Changing a two-helix minibinder against a Vibrio outer membrane protein

The target is an outer membrane protein beta-barrel domain-containing protein from Vibrio.

Target sequence: MKYIVQLILLMGLSFSAVANQQIGVGVGFHFGEKEIDQQWEDDMRLHGSIMYNQPGKLYTKAASDFKNYHTASAGFSIPVQPFEHGNASIGIGAGVLDYKYSDDSWVVSLMFASNLVYHNLGQGATIDFNSDMIALNYFISFIQ

Starting binder, the first baseline: RRRRRRRRRRRRRRIYLALGIAVIAISFYKNYDLADRGAPPEEYLSAQIEAVIFLILIYLIALYLEDQ

Every structure and outcome here is predicted, and none is measured.

Does a design with N to A at position 31, in the binder's first helix, at least equal the baseline? Prediction: yes, it matches it, and the baseline stays. N31 hydrogen-bonds to the target's Q123 and rests against it, while alanine only grazes target residues L116 and Q123. That hydrogen bond appears dispensable.

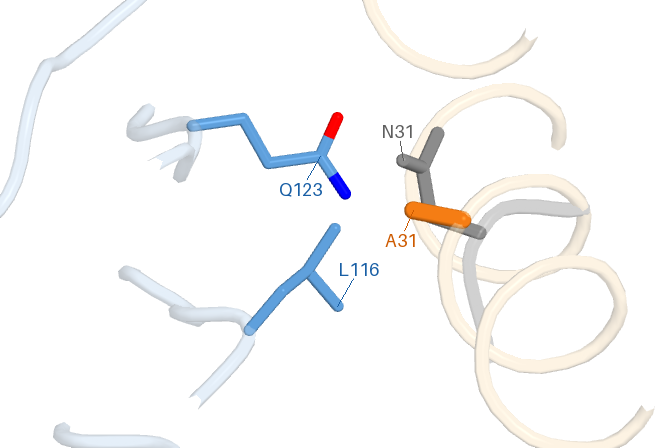
N to A at position 31 beside the target's L116 and Q123, with the old side chain gray, the new one orange and target residues blue. Here and below, any dashes link polar atoms that lie close in one sampled model; the text follows the consensus of the predictions, so the two can differ.

Would passing over G to M at position 20, in the first helix, mean missing a better binder? Prediction: yes, it binds better, and this design becomes the baseline. Glycine has no side chain and hardly reaches the target's F29 and L136, whereas methionine lies against both and against F31. The binder's L55 and Y59 also gain contact with target F29, and Y59 hydrogen-bonds to the backbone of target L46. Binder residues Y16 and I24 lose contact with target F31 and A125, respectively. The flexible, nonpolar side chain probably fills a gap over this hydrophobic patch, and methionine also suits a helix better than glycine does.

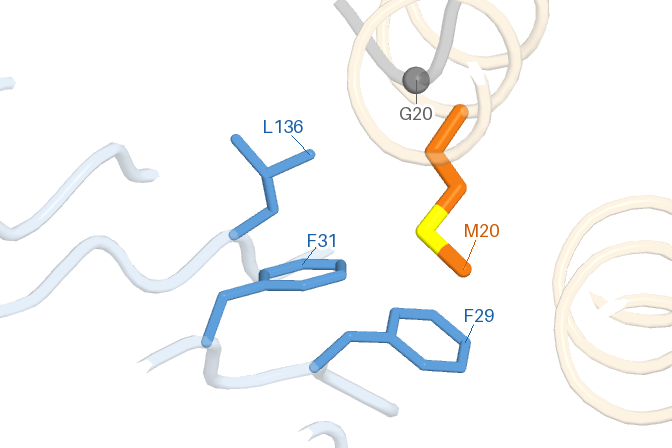
G to M at position 20, with the target's F29, F31 and L136.

Can R to H at position 6, early in the first helix, out-bind the baseline? Prediction: no, it ties, and is not kept. Both side chains lean on the target's W40, so arginine's length and charge seem unnecessary for this contact.

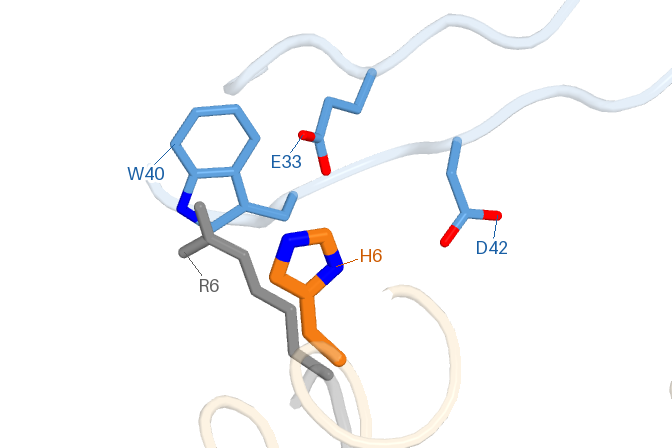
R to H at position 6, with the target's E33, W40 and D42.

Does P to N at position 41, at the start of the second helix, impair binding? Prediction: no, binding is left intact, and the baseline stands. Proline sits against H119 in a target loop. Asparagine keeps that contact and also reaches target L121, with no evident benefit.

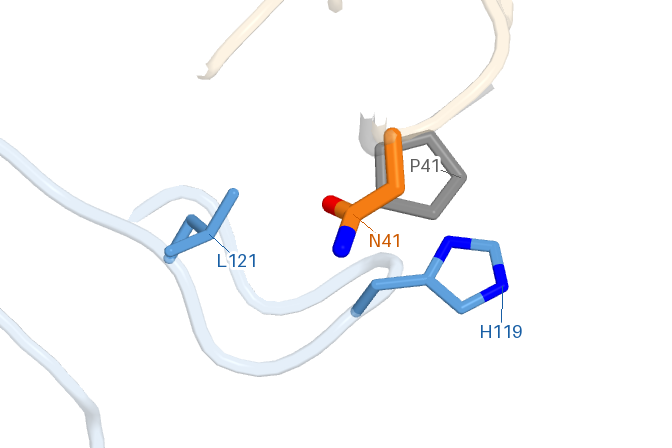
P to N at position 41, with the target's H119 and L121.

Is it true that I to T at position 21, in the first helix, weakens binding? Prediction: no, binding is comparable, and the baseline keeps I21. Isoleucine presses on the target's L136, which the smaller, more polar threonine only brushes. This contact probably contributes little.

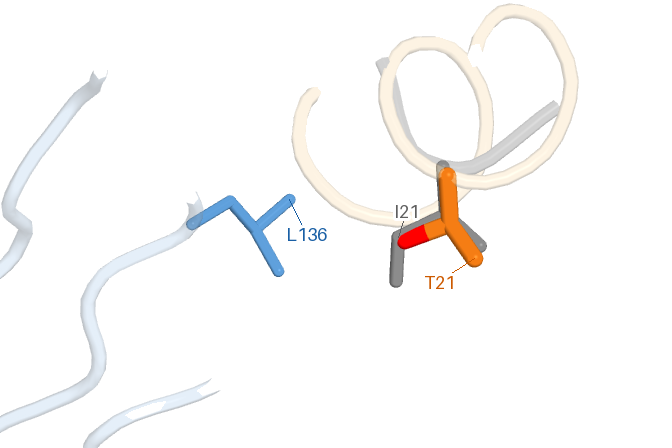
I to T at position 21, with the target's L136.

If the bar is binding as well as the baseline, does F to L at position 28, in the first helix, clear it? Prediction: no, it falls short, and is set aside. The phenylalanine ring spreads over the target's strand residues F112, A113, S114, Q123, G124 and A125. Leucine retains only Q123. Being hydrophobic is apparently not enough here, since a branched side chain cannot cover the surface as the flat ring does.

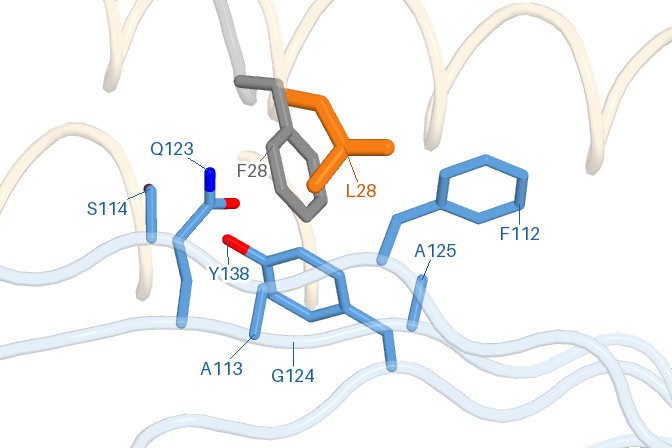
F to L at position 28, with the target's F112 to S114, Q123 to A125 and Y138.

Would skipping L to Q at position 17, in the first helix, mean overlooking a better binder? Prediction: yes, binding improves, and this design becomes the baseline, carrying M20 and Q17. Leucine contacts the target's F31, I134 and L136, while glutamine keeps only F31. The contacts do not explain the gain.

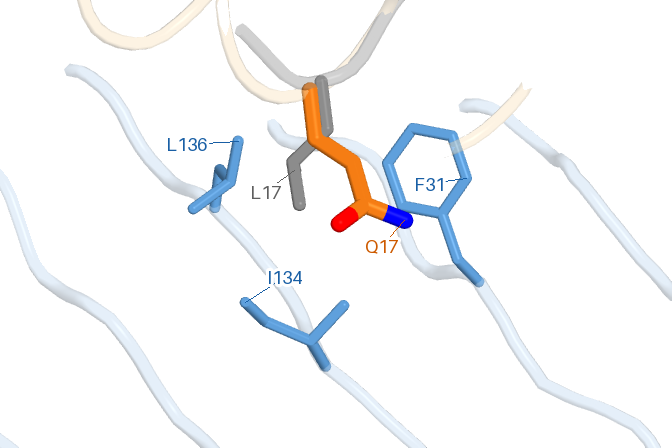
L to Q at position 17, with the target's F31, I134 and L136.

Can F to W at position 28 beat the baseline? Prediction: no, it binds less well, so F28 stays. Despite its larger ring system, tryptophan keeps only F112 and Q123 of the target patch, giving up A113, S114, G124 and A125. The binder's R13 also loses touch with target M44. Taken with leucine, this suggests that the site wants phenylalanine's particular shape.

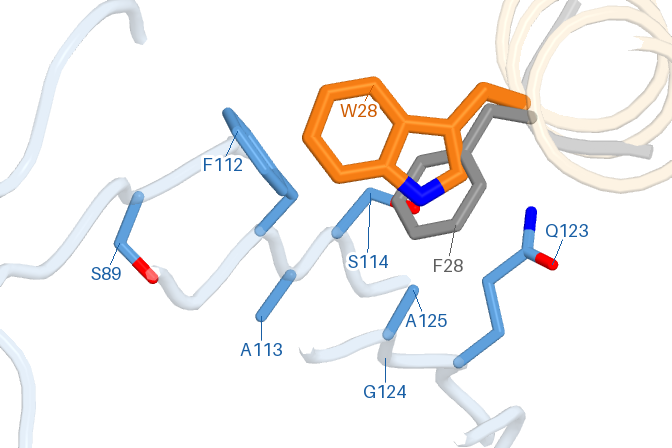
F to W at position 28, with the target's S89, F112 to S114 and Q123 to A125.

Does L to R at position 63, late in the second helix, harm binding? Prediction: no, binding holds about level, and the baseline remains. Leucine rests on the target's M44. Arginine does too, and adds a hydrogen bond to that residue's backbone. Meanwhile binder R13 loses contact with M44, and binder Y59 loses its hydrogen bond to target L46, so gains and losses may cancel.

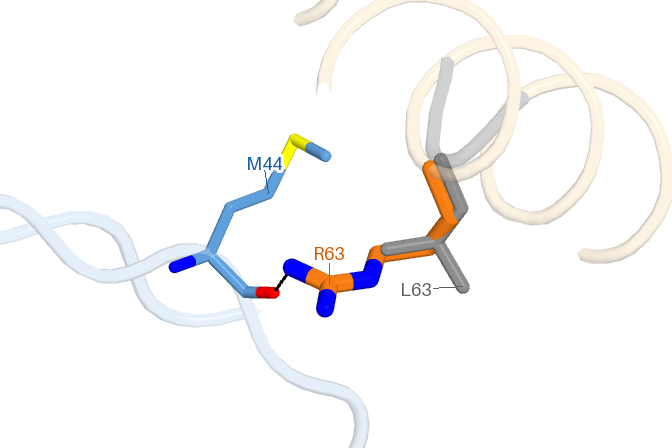
L to R at position 63, with the target's M44.

Suppose a colleague expects P to A at position 41 to bind more poorly than the baseline. Is that so? Prediction: no, the two are comparable, and P41 stays. Alanine touches the target's H119 just as proline does. As with asparagine, the rigid proline ring seems unnecessary at this helix start.

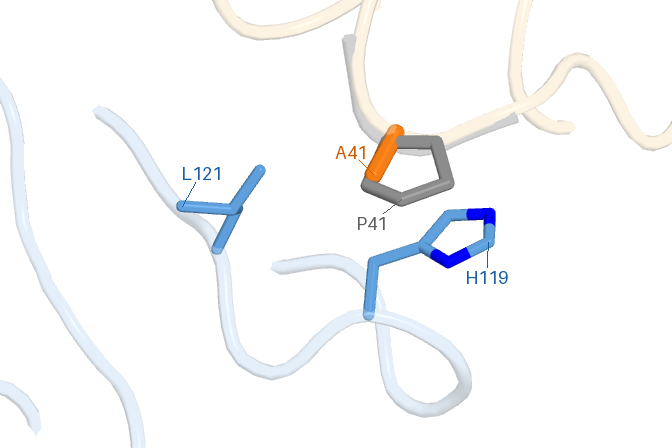
P to A at position 41, with the target's H119 and L121.

Is R to V at position 13, in the first helix, at least as good as the baseline? Prediction: yes, it is level with it, though not carried forward. Arginine lies along the target's F31, D42 and M44 and forms a salt bridge with D42. Valine keeps only F31. Elsewhere, binder R9 settles against target D42 and binder V52 against target V27, while binder L63 leaves target M44. R9 may partly cover for the missing arginine.

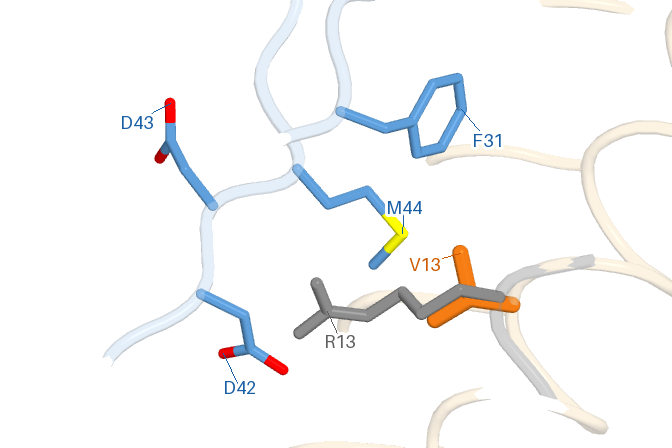
R to V at position 13, with the target's F31, D42, D43 and M44.

Would dropping R to Q at position 10, in the first helix, cost us a better binder? Prediction: no, it binds about the same, and the baseline stands. Arginine's salt bridge with the target's E33 becomes a hydrogen bond from glutamine, which still lies against E33. A neutral polar partner seems to serve this acidic residue equally well.

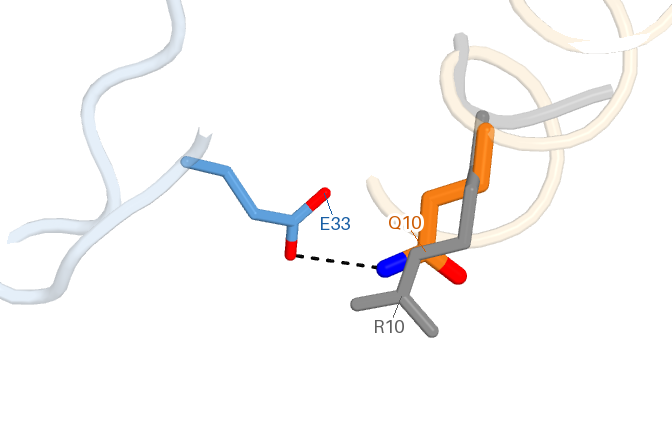
R to Q at position 10, with the target's E33.

Can Y to F at position 44, in the second helix, outdo the baseline? Prediction: no, it ties, and Y44 remains. Either ring sits against the target's L116 and H119, which suggests that tyrosine's hydroxyl adds little.

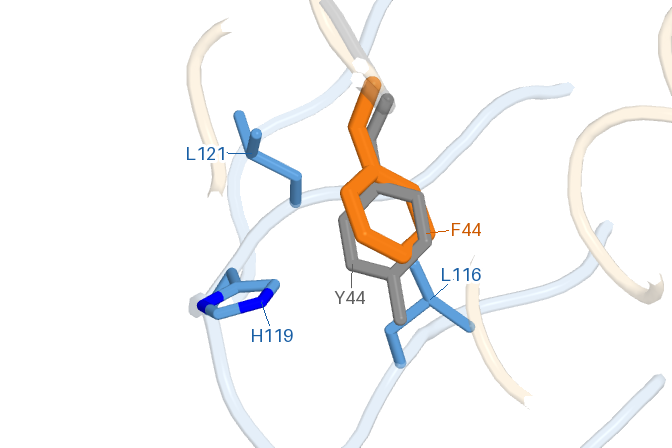
Y to F at position 44, with the target's L116, H119 and L121.

Does F to N at position 28 impair binding? Prediction: yes, severely, and the change is rejected. Asparagine offers a hydrogen bond to the target's Q123 but gives up all the ring's packing on F112 to S114 and Q123 to A125. The target's H119 also loses its hydrogen bond with the backbone of binder A39 and its contact with binder Y44. A small polar group probably cannot replace that broad cover, and the loss seems to loosen the neighboring interface.

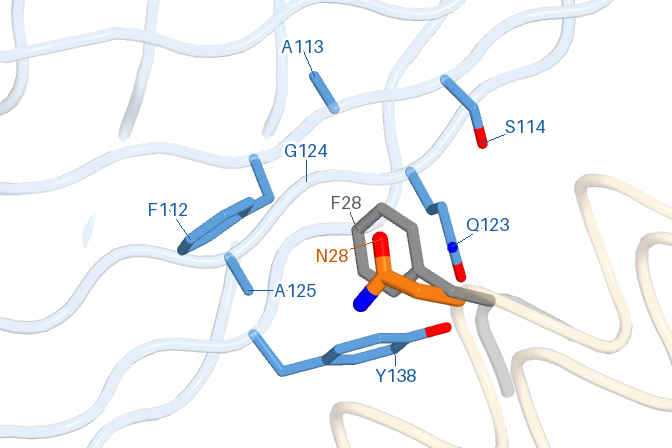
F to N at position 28, with the target's F112 to S114, Q123 to A125 and Y138.

Is it true that L to Y at position 55, in the second helix, binds more poorly than the baseline? Prediction: yes, far more poorly, so L55 stays. Leucine nestles against the target's F29 and Y138. Tyrosine keeps F29, leaves Y138, reaches target V27, G28 and L136, and hydrogen-bonds to the L136 backbone. Binder residues I24, A35 and V52 gain contact with target A125, H85 and I140, respectively, while binder L63 loses target M44. The new contacts do not account for the decline, but the ring may be too bulky and shift how the helices sit.

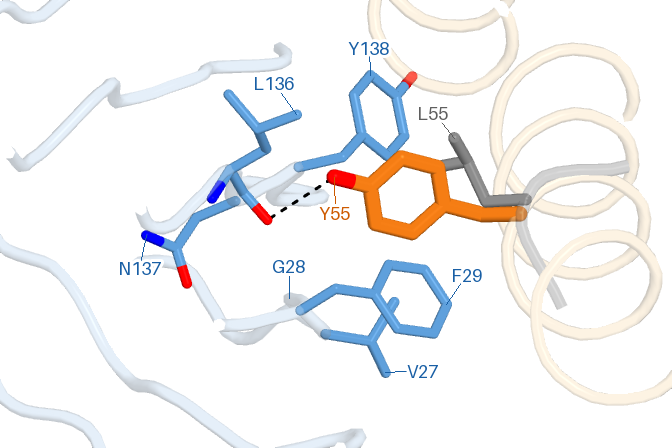
L to Y at position 55, with the target's V27 to F29 and L136 to Y138.

Does S to A at position 27, in the first helix, measure up to the baseline? Prediction: yes, it matches it, and the baseline is unchanged. Serine hydrogen-bonds to the target's Q123 and Y138 and sits against Y138. Alanine still touches Y138 and bonds to Q123 through the backbone, so a small residue seems sufficient without the hydroxyl.

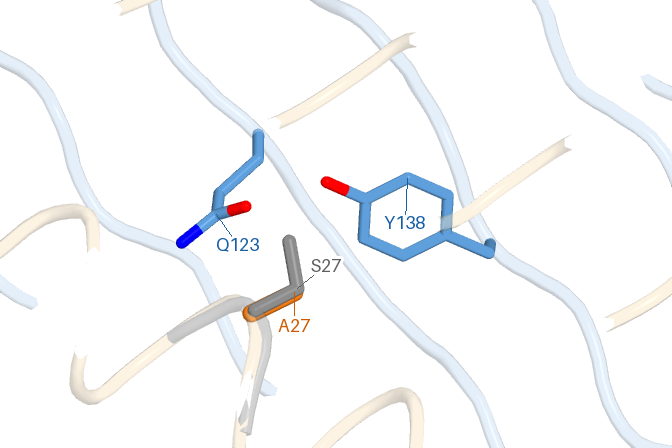
S to A at position 27, with the target's Q123 and Y138.

Would leaving out L to I at position 63 mean missing a better binder? Prediction: no, binding is much the same, and L63 is retained. Isoleucine rests on the target's M44 as leucine does. Together with arginine, it suggests that this contact accepts quite different side chains.

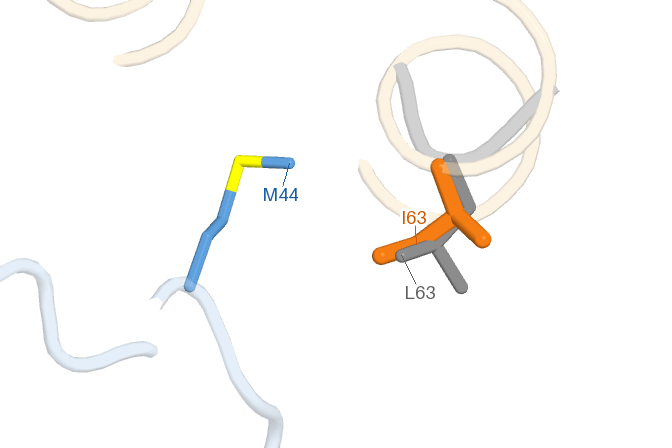
L to I at position 63, with the target's M44.

Can L to W at position 55 out-bind the baseline? Prediction: no, it falls far short, and is discarded. Tryptophan keeps leucine's target partners F29 and Y138 and extends to V27, G28, L136 and N137. However, binder I24 trades target Y138 for A125, binder Y59 loses its hydrogen bond to target L46, and binder L63 leaves target M44. As with tyrosine, a large ring probably disturbs the surrounding fit even while touching more of the target.

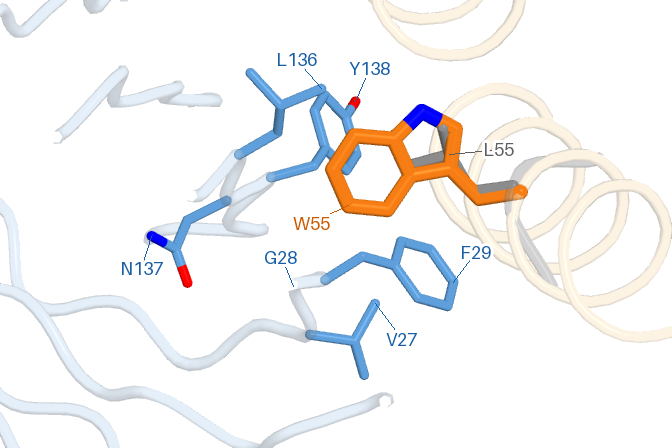
L to W at position 55, with the target's V27 to F29 and L136 to Y138.

Does L to P at position 55 weaken binding? Prediction: yes, greatly, and the baseline stands. Proline keeps the target's F29 but loses Y138. Binder S27 also stops packing against Y138, and binder Y59 loses its hydrogen bond to target L46. Proline is short and lacks the backbone hydrogen a helix needs, so it may both underfill the site and distort the helix. Either bulk or distortion would spoil a close fit made by leucine.

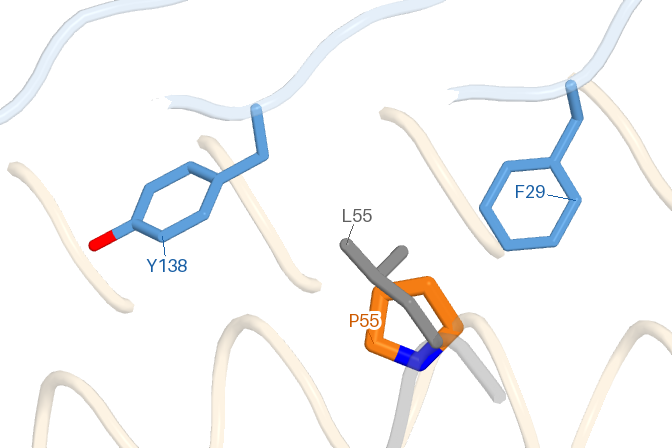
L to P at position 55, with the target's F29 and Y138.

The best design overall carries G to M at position 20 and L to Q at position 17. It is predicted to bind far better than the starting binder, and its modelled interface is confident.

Final sequence: RRRRRRRRRRRRRRIYQALMIAVIAISFYKNYDLADRGAPPEEYLSAQIEAVIFLILIYLIALYLEDQ

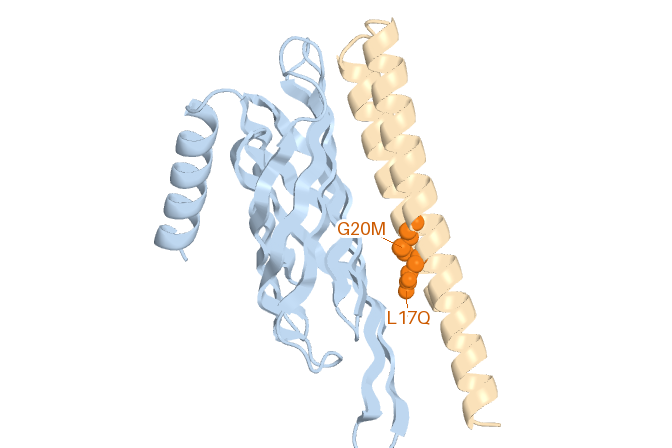
The whole final complex, with the target pale blue, the binder pale orange and the side chains that differ from the start as orange spheres.

For this target, the predictions favor well-fitted nonpolar side chains against its strands. Binder position 28 wants phenylalanine over the target's F112 to S114 and Q123 to A125. Position 55 wants leucine against target F29 and Y138, and position 20 benefits from methionine reaching target F29, F31 and L136. Glutamine is favored over leucine at position 17, for reasons the contacts leave unclear.

Binder positions 6, 10, 13, 21, 27, 31, 41, 44 and 63 each tolerate the single changes tried, even where a salt bridge or hydrogen bond is lost. The predictions argue against leucine, tryptophan and especially asparagine at position 28, against tyrosine, tryptophan or proline at position 55, and against assuming that more contacts make a better binder.